Designing a nanobody against a DUF3037 protein

An aspartate stands out on the DUF3037 domain-containing protein from Burkholderiales: a negative charge right beside a greasy stretch of helix. Our starting nanobody meets it with an arginine and a tyrosine. The structures and binding effects described here all come from computation, and none is an experimental measurement.

The target: MDMTKFYEYVVLRLAPDAIRGESINVGLAIFPQGESPVTRISASLAKVRQLDASWNSSRADRFRDAVQEIIADENRPIVERISLLAALGYCLPGEPGFFYASPATLAEEIRLVEAQYITAKNEPSRRAPRSKLHHEIAQRFKSMELLGKTADDLLDHLVVPHVSIPGTPDLKADFVYKNGVYRITQTLDYRVSSQGARQKIAEACTKVTAAQQGQKVWGDTTMKFALVCVPREVADIADSHLDLLYASGFKIFHADKAKDLAAYHAEAFAH

The starting nanobody: QVQLQESGGGLVQPGGSLRLSCAASGTTGSLPVMGWYRQAPGKERELVASILLNDNTIYAESVEGRFTISRDNVKNTLYLQMNSLKPEDTAMYYCRDNVSLSWGQGTQVTVSS

Modelled complex:
Amino acid sequence: MDMTKFYEYVVLRLAPDAIRGESINVGLAIFPQGESPVTRISASLAKVRQLDASWNSSRADRFRDAVQEIIADENRPIVERISLLAALGYCLPGEPGFFYASPATLAEEIRLVEAQYITAKNEPSRRAPRSKLHHEIAQRFKSMELLGKTADDLLDHLVVPHVSIPGTPDLKADFVYKNGVYRITQTLDYRVSSQGARQKIAEACTKVTAAQQGQKVWGDTTMKFALVCVPREVADIADSHLDLLYASGFKIFHADKAKDLAAYHAEAFAH
Amino acid sequence: QVQLQESGGGLVQPGGSLRLSCAASGTTGSLPVMGWYRQAPGKERELVASILLNDNTIYAESVEGRFTISRDNVKNTLYLQMNSLKPEDTAMYYCRDNVSLSWGQGTQVTVSS
């Protein structure tokens, strides 16, 4: 009997040199509903050794044991266990990722998550990779001489990327612009596999939440925009996510359509 | 495969209240992102309310303050409490799991004097 089951996960990370702040994805902690959590560490120790040459199987075992001790404490809610892992630098803070699987599909779903985060080509650098769409939009703002660097640039009517919402630093807007009224622009890039598109629900929820909090902080007149890229093959998945944005008051524009980009620019930068 | 069954629709006068329920089966766990949609005659289906991953809620502007979404993770059931109902709330109401993309069959709500 195939019973579809909900799984939560967190990407396990190491930052061997805390001063430089570089981190590398090394595995997953997986929280099956109604079952004991499991840890899966990447078999490729070579990636970690490129960042820290002293990394070895003994240190990997100690890391696995420390993570397992935290995640196995079923007297703590999963959110608190993730917070403890994050406090030790073993994951990013925030909400877990998730997927659905039956017993027949579980191994494949886990492999897909590992392919996205663990086994993909990895450069030891930034902790939060930016989407291709975010980069493309930032370059367009830069070519228009509209791109700022810091929150002070909002006073000069520039678009500032990666703005933390005041009072909630874990919630970020992809772009913020202020000219009288604040305008939040979030990006969602569905130019990924079908599994990657399904996983974007977590990103969509976070970006809705960030914009809701931004509206509370900057005022009810704050405008909310989304720039999206949605290939036809994942449109049904993306539409289910975009419904959340529509209901939350976002105006949505397709970044791969010139008329939509022009309409976005006209609305987002109106006086 | 997640299966959803709505109930609780009916005929009610303006200003009245209804509570919709959506029972989920085909999963042993909670469903982290669920919502209520509605489709009025001649209109497109629209999201009315949703519960998100962190139990954050969103509401369409037309229903905010009047409708309340909630869930019972033990029963795996999603609820929509609808108060101060108006004729424009008349629609077929659907439950959806936004992760699996599953839909329920719908339950009719009719607000008429």

Numbering runs sequentially along each chain, without an antibody scheme. The aspartate is target D243, held by binder R96 and Y37. Nearby, the binder's CDR loops cover helical target residues I201, C205 and L244 and the strand aromatics F6, F98 and Y100. Each variant edits the baseline, the best design so far.

With Y59R in CDR2, the modelled interaction gets stronger. Tyrosine and arginine both only graze target A247, so local contacts don't explain the gain, though binder T28 picks up a backbone hydrogen bond with target T4. This becomes the baseline.

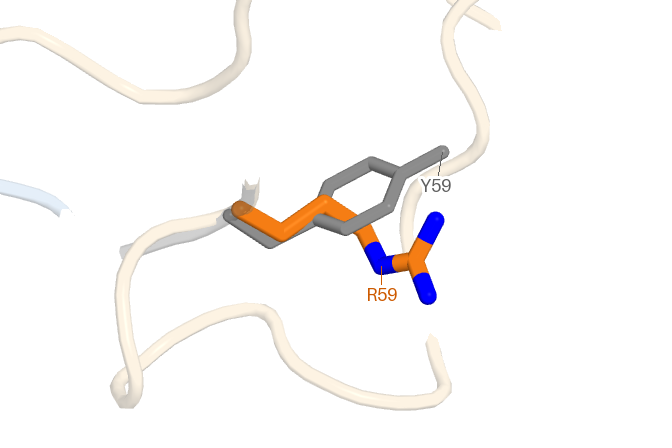
Y59R, with no target residue near enough to draw; close-ups show old side chains in gray, new ones in orange and target residues in blue. In every panel, a dashed line is a polar contact in that particular model; the discussion ignores those that don't recur across predictions.

N56S, also in CDR2, is predicted to bind more weakly. Asparagine hydrogen-bonds to target T209 and Q212, while serine, probably too short, just brushes T209. CDR1 also loses hydrogen bonds to target T4. N56 stays.

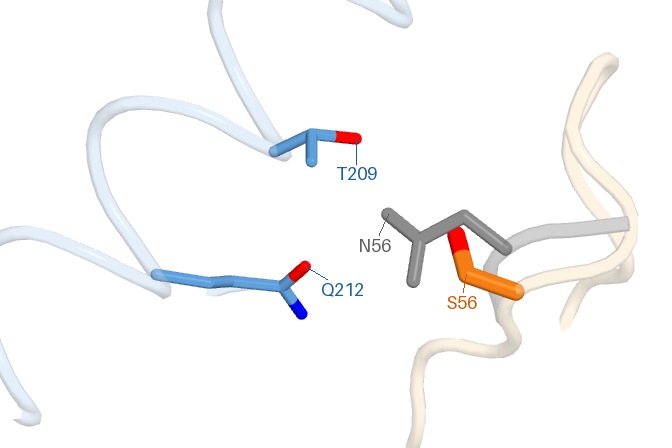
N56S with target T209 and Q212.

Pairing L53A in CDR2 with N98R in CDR3 greatly reduces predicted binding, and the binder can no longer be placed reliably. The leucine had rested against target F98, A202 and C205, and the asparagine had hydrogen-bonded to target S240. Either change could be responsible, and both are dropped.

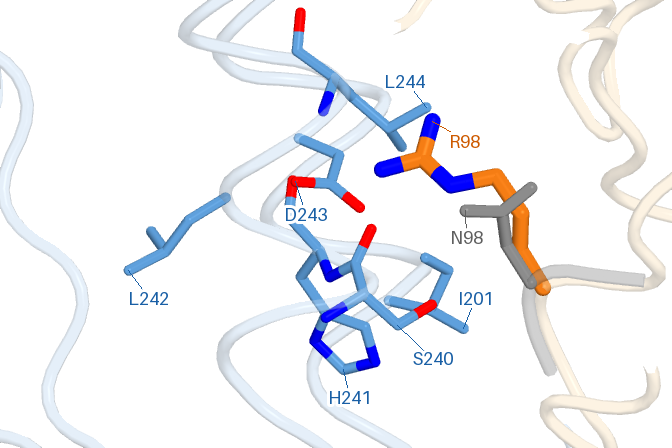
N98R laid onto the earlier pose, with target residues including I201, S240, D243 and L244.

L53G alone is also expected to hurt badly, again leaving no trustworthy pose. Glycine removes the side chain bridging target F98, A202 and C205 and may loosen the loop. L53 stays, and its loss could have been enough to sink the previous pair.

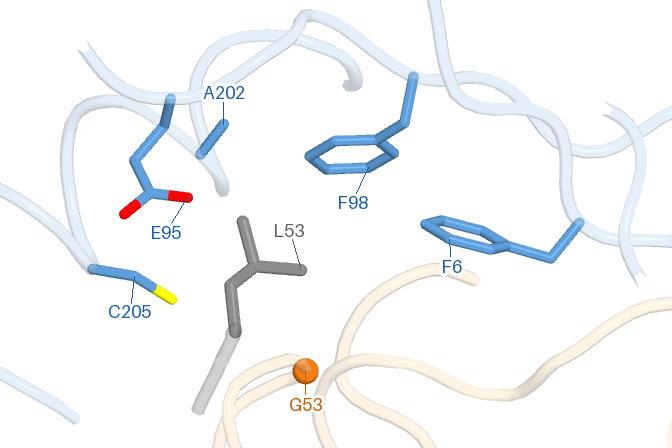
L53G laid onto the earlier pose, with target F6, E95, F98, A202 and C205.

G29D in CDR1 reduces predicted binding. Glycine lightly touches target Q33, whereas aspartate finds no lasting partner, and neighboring binder residues lose their hold on target M3 and T4. The loop may need glycine's flexibility, and the baseline keeps it.

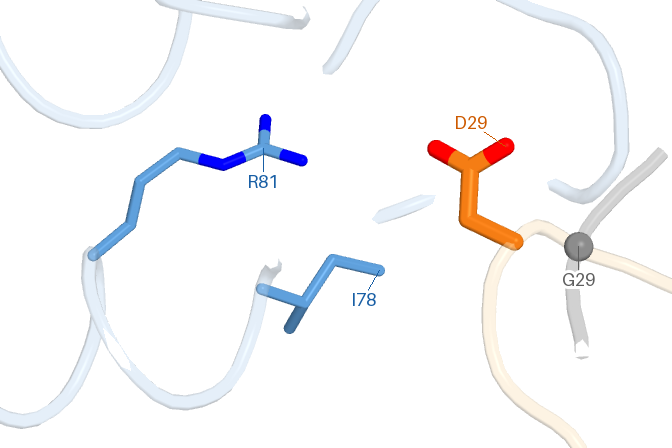
G29D, with the old binder laid onto the new pose, and target I78 and R81.

The CDR2 edit L52I is predicted to bind more tightly. Isoleucine keeps target C205 and L244 but gives up V208, while binder I58 gains contact with target V208, A247 and S248. Branching closer to the backbone may let the two side chains share this greasy surface better. The edit carries forward.

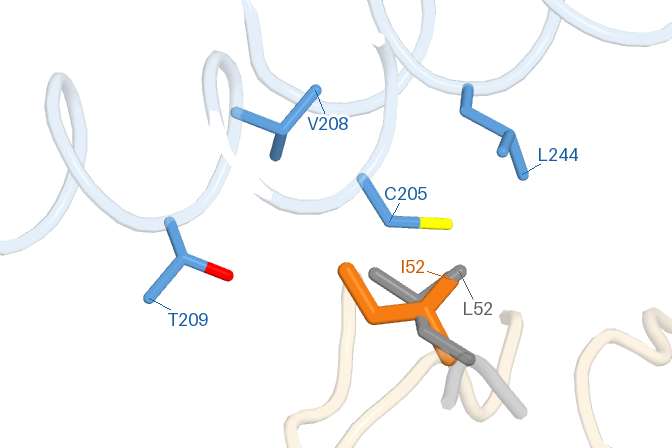
L52I with target C205, V208, T209 and L244.

Together, T28I in CDR1 and N54F in CDR2 improve predicted binding. T28 has no steady contact in the baseline, but isoleucine lies against target Y100, which binder V99 lets go. N54 merely skims target E95, whereas phenylalanine nestles among target E8, Y9, V10, F31, I78, I82 and P96, its backbone hydrogen-bonding to E8. That largely hydrophobic pocket should suit an aromatic ring, though this variant cannot divide the credit. Both edits join the baseline.

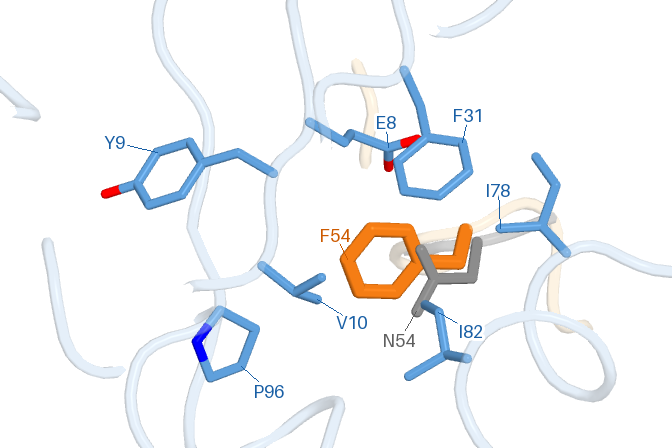
N54F, with the old binder laid onto the new pose, and target E8, Y9, V10, F31, I78, I82 and P96.

The modelled interaction gets stronger with P32S in CDR1, R59Y in CDR2 and N98L in CDR3. Proline had touched target F6, E8, F98 and Y100. Serine keeps only F6, but binder S30 now meets target K5 and hydrogen-bonds to the F6 backbone, perhaps because the loop is freer. Leucine retains the backbone hydrogen bond to target S240 and trades asparagine's side-chain bond for packing against S240 and L244. The restored tyrosine, like arginine, hardly reaches target A247. All three carry forward, their separate effects unknown.

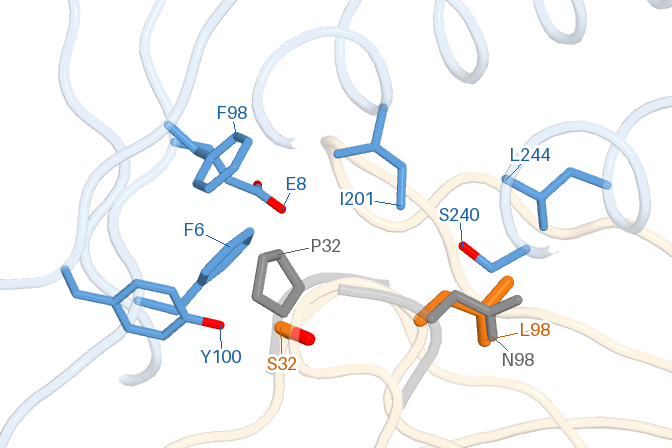
N98L and P32S with target residues including F6, F98, Y100, S240 and L244.

V99Y in CDR3 is expected to hurt. Valine sits among target F6, F98, Y100 and I201. Tyrosine keeps F98 and Y100 and adds packing and a backbone hydrogen bond with target R198, but leaves F6 and I201. The compact valine seems the better fit, and it stays.

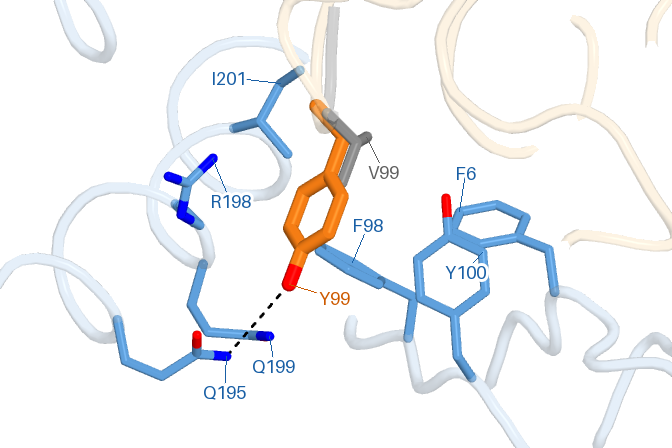
V99Y with target residues including F6, F98, Y100, R198 and I201.

Predicted binding drops sharply with D97L in CDR3. Leucine presses against target Y100, which aspartate only grazes, but the binder shifts, its I28 loses Y100, and CDR1 loses backbone hydrogen bonds with target T4. The new contact may crowd out better ones, so D97 remains.

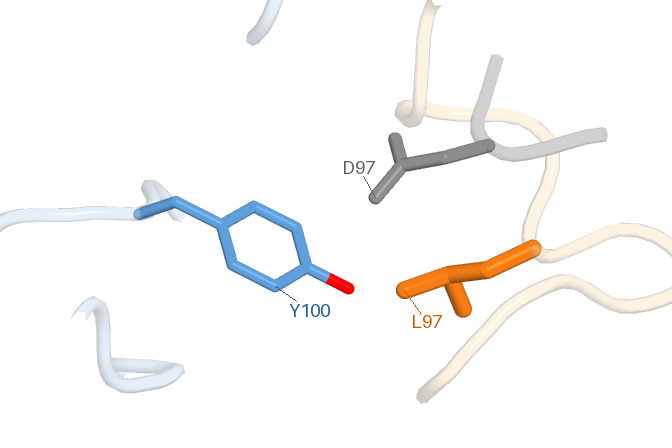
D97L with target Y100.

The CDR2 pair L53F and F54L is predicted to bind far more weakly. Phenylalanine at 53 keeps target A202 and C205 but loses F6 and E8, and leucine at 54 makes no stable contact in place of the ring. The pose moves and CDR1 sheds contacts. The vacated pocket is a plausible cause, but neither edit is isolated, and neither is kept.

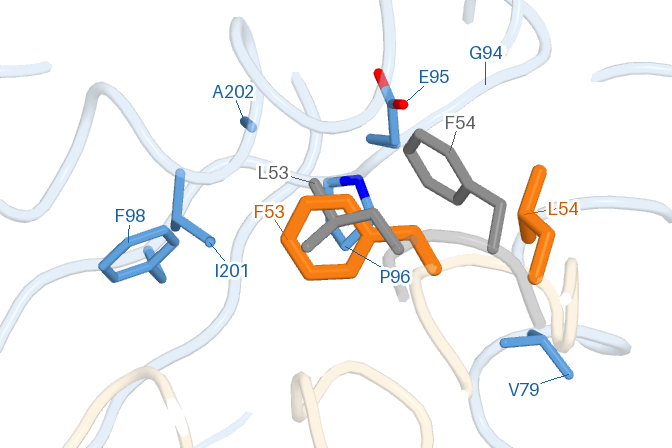
L53F and F54L, with the old binder laid onto the new pose, and target residues including V79, P96, F98 and A202.

T57L in CDR2 leaves predicted binding essentially unchanged. Both residues hydrogen-bond to target Q212 through their backbone, which probably explains why the side chain matters little. The baseline keeps threonine.

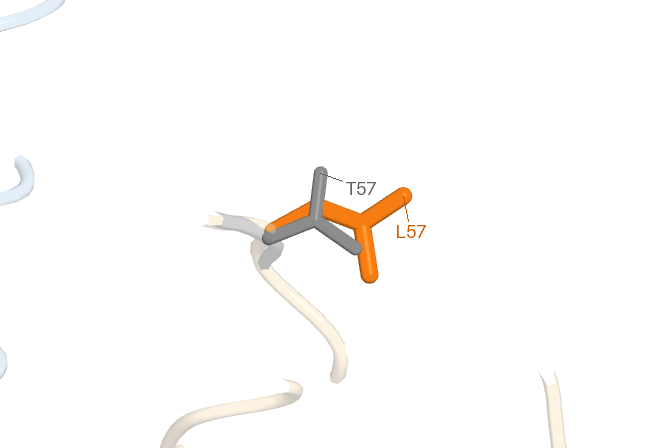
T57L, with no target residue near enough to draw.

With S32Y in CDR1, the modelled interaction gets much weaker. Tyrosine adds target E8 to serine's contact with F6, yet the loop loses its backbone bonds to target T4 and its packing against K5. Since serine and proline are both accommodated here, bulk is the likely problem. S32 stays.

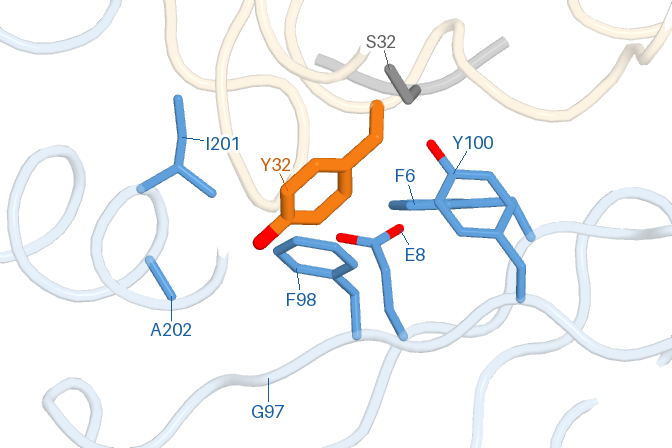
S32Y with target residues including F6, E8, F98 and Y100.

Combining F54V and T57L in CDR2 is expected to hurt severely. Valine holds none of phenylalanine's pocket contacts, and position 57 loses its hydrogen bond to target Q212 as the binder shifts. CDR1 also slips from target T4 and Y100. Because T57L alone is about neutral, F54V is the likely cause. The baseline stands.

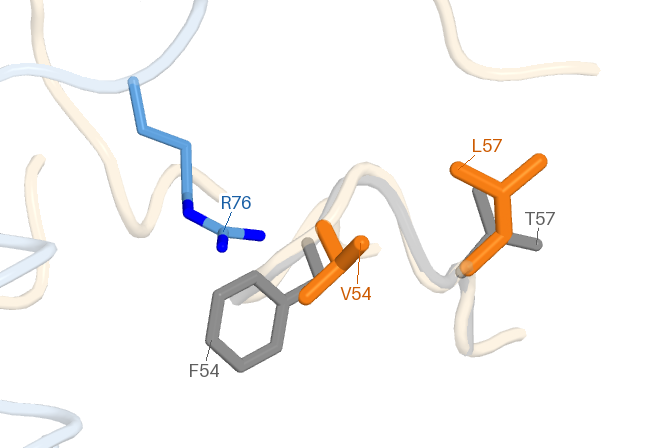
F54V and T57L, with the old binder laid onto the new pose, and target R76.

The best design overall carries T28I, P32S, L52I, N54F and N98L, with position 59 back to tyrosine. Its interface is confidently modelled, and it is predicted to bind much more tightly than the starting nanobody.

Its sequence: QVQLQESGGGLVQPGGSLRLSCAASGTIGSLSVMGWYRQAPGKERELVASIILFDNTIYAESVEGRFTISRDNVKNTLYLQMNSLKPEDTAMYYCRDLVSLSWGQGTQVTVSS

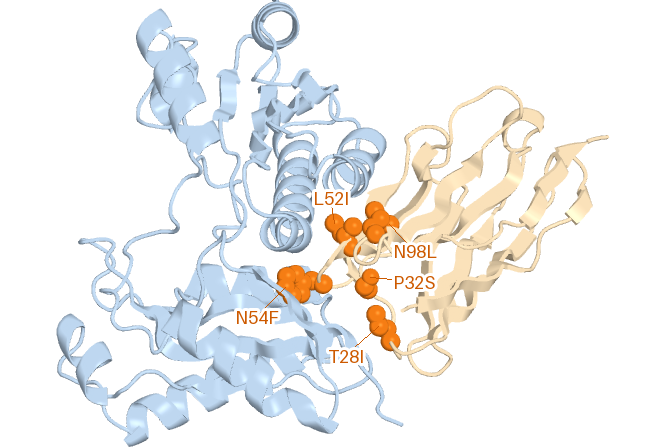
The final complex, with the target pale blue, the binder pale orange and side chains that differ from the start as orange spheres.

Against this target, the predictions favor a binder anchored by CDR2: phenylalanine at 54 for the pocket around target V10, F31 and I82, leucine at 53 against A202 and C205, isoleucine at 52 over C205 and L244, and asparagine at 56 for T209 and Q212. Binder Y37 and R96 hold target D243 in both the starting and best designs, though neither is varied. CDR3 does well with leucine at 98 beside target L244 and compact valine at 99 among the aromatics, and CDR1 with isoleucine at 28 on target Y100, glycine at 29 and a small residue at 32.

The predictions disfavor shrinking binder positions 53, 54 or 56, putting aspartate at 29, or adding bulk at 32, 97 or 99. A new contact tends not to pay when CDR1 loses its grip on target T4 and K5.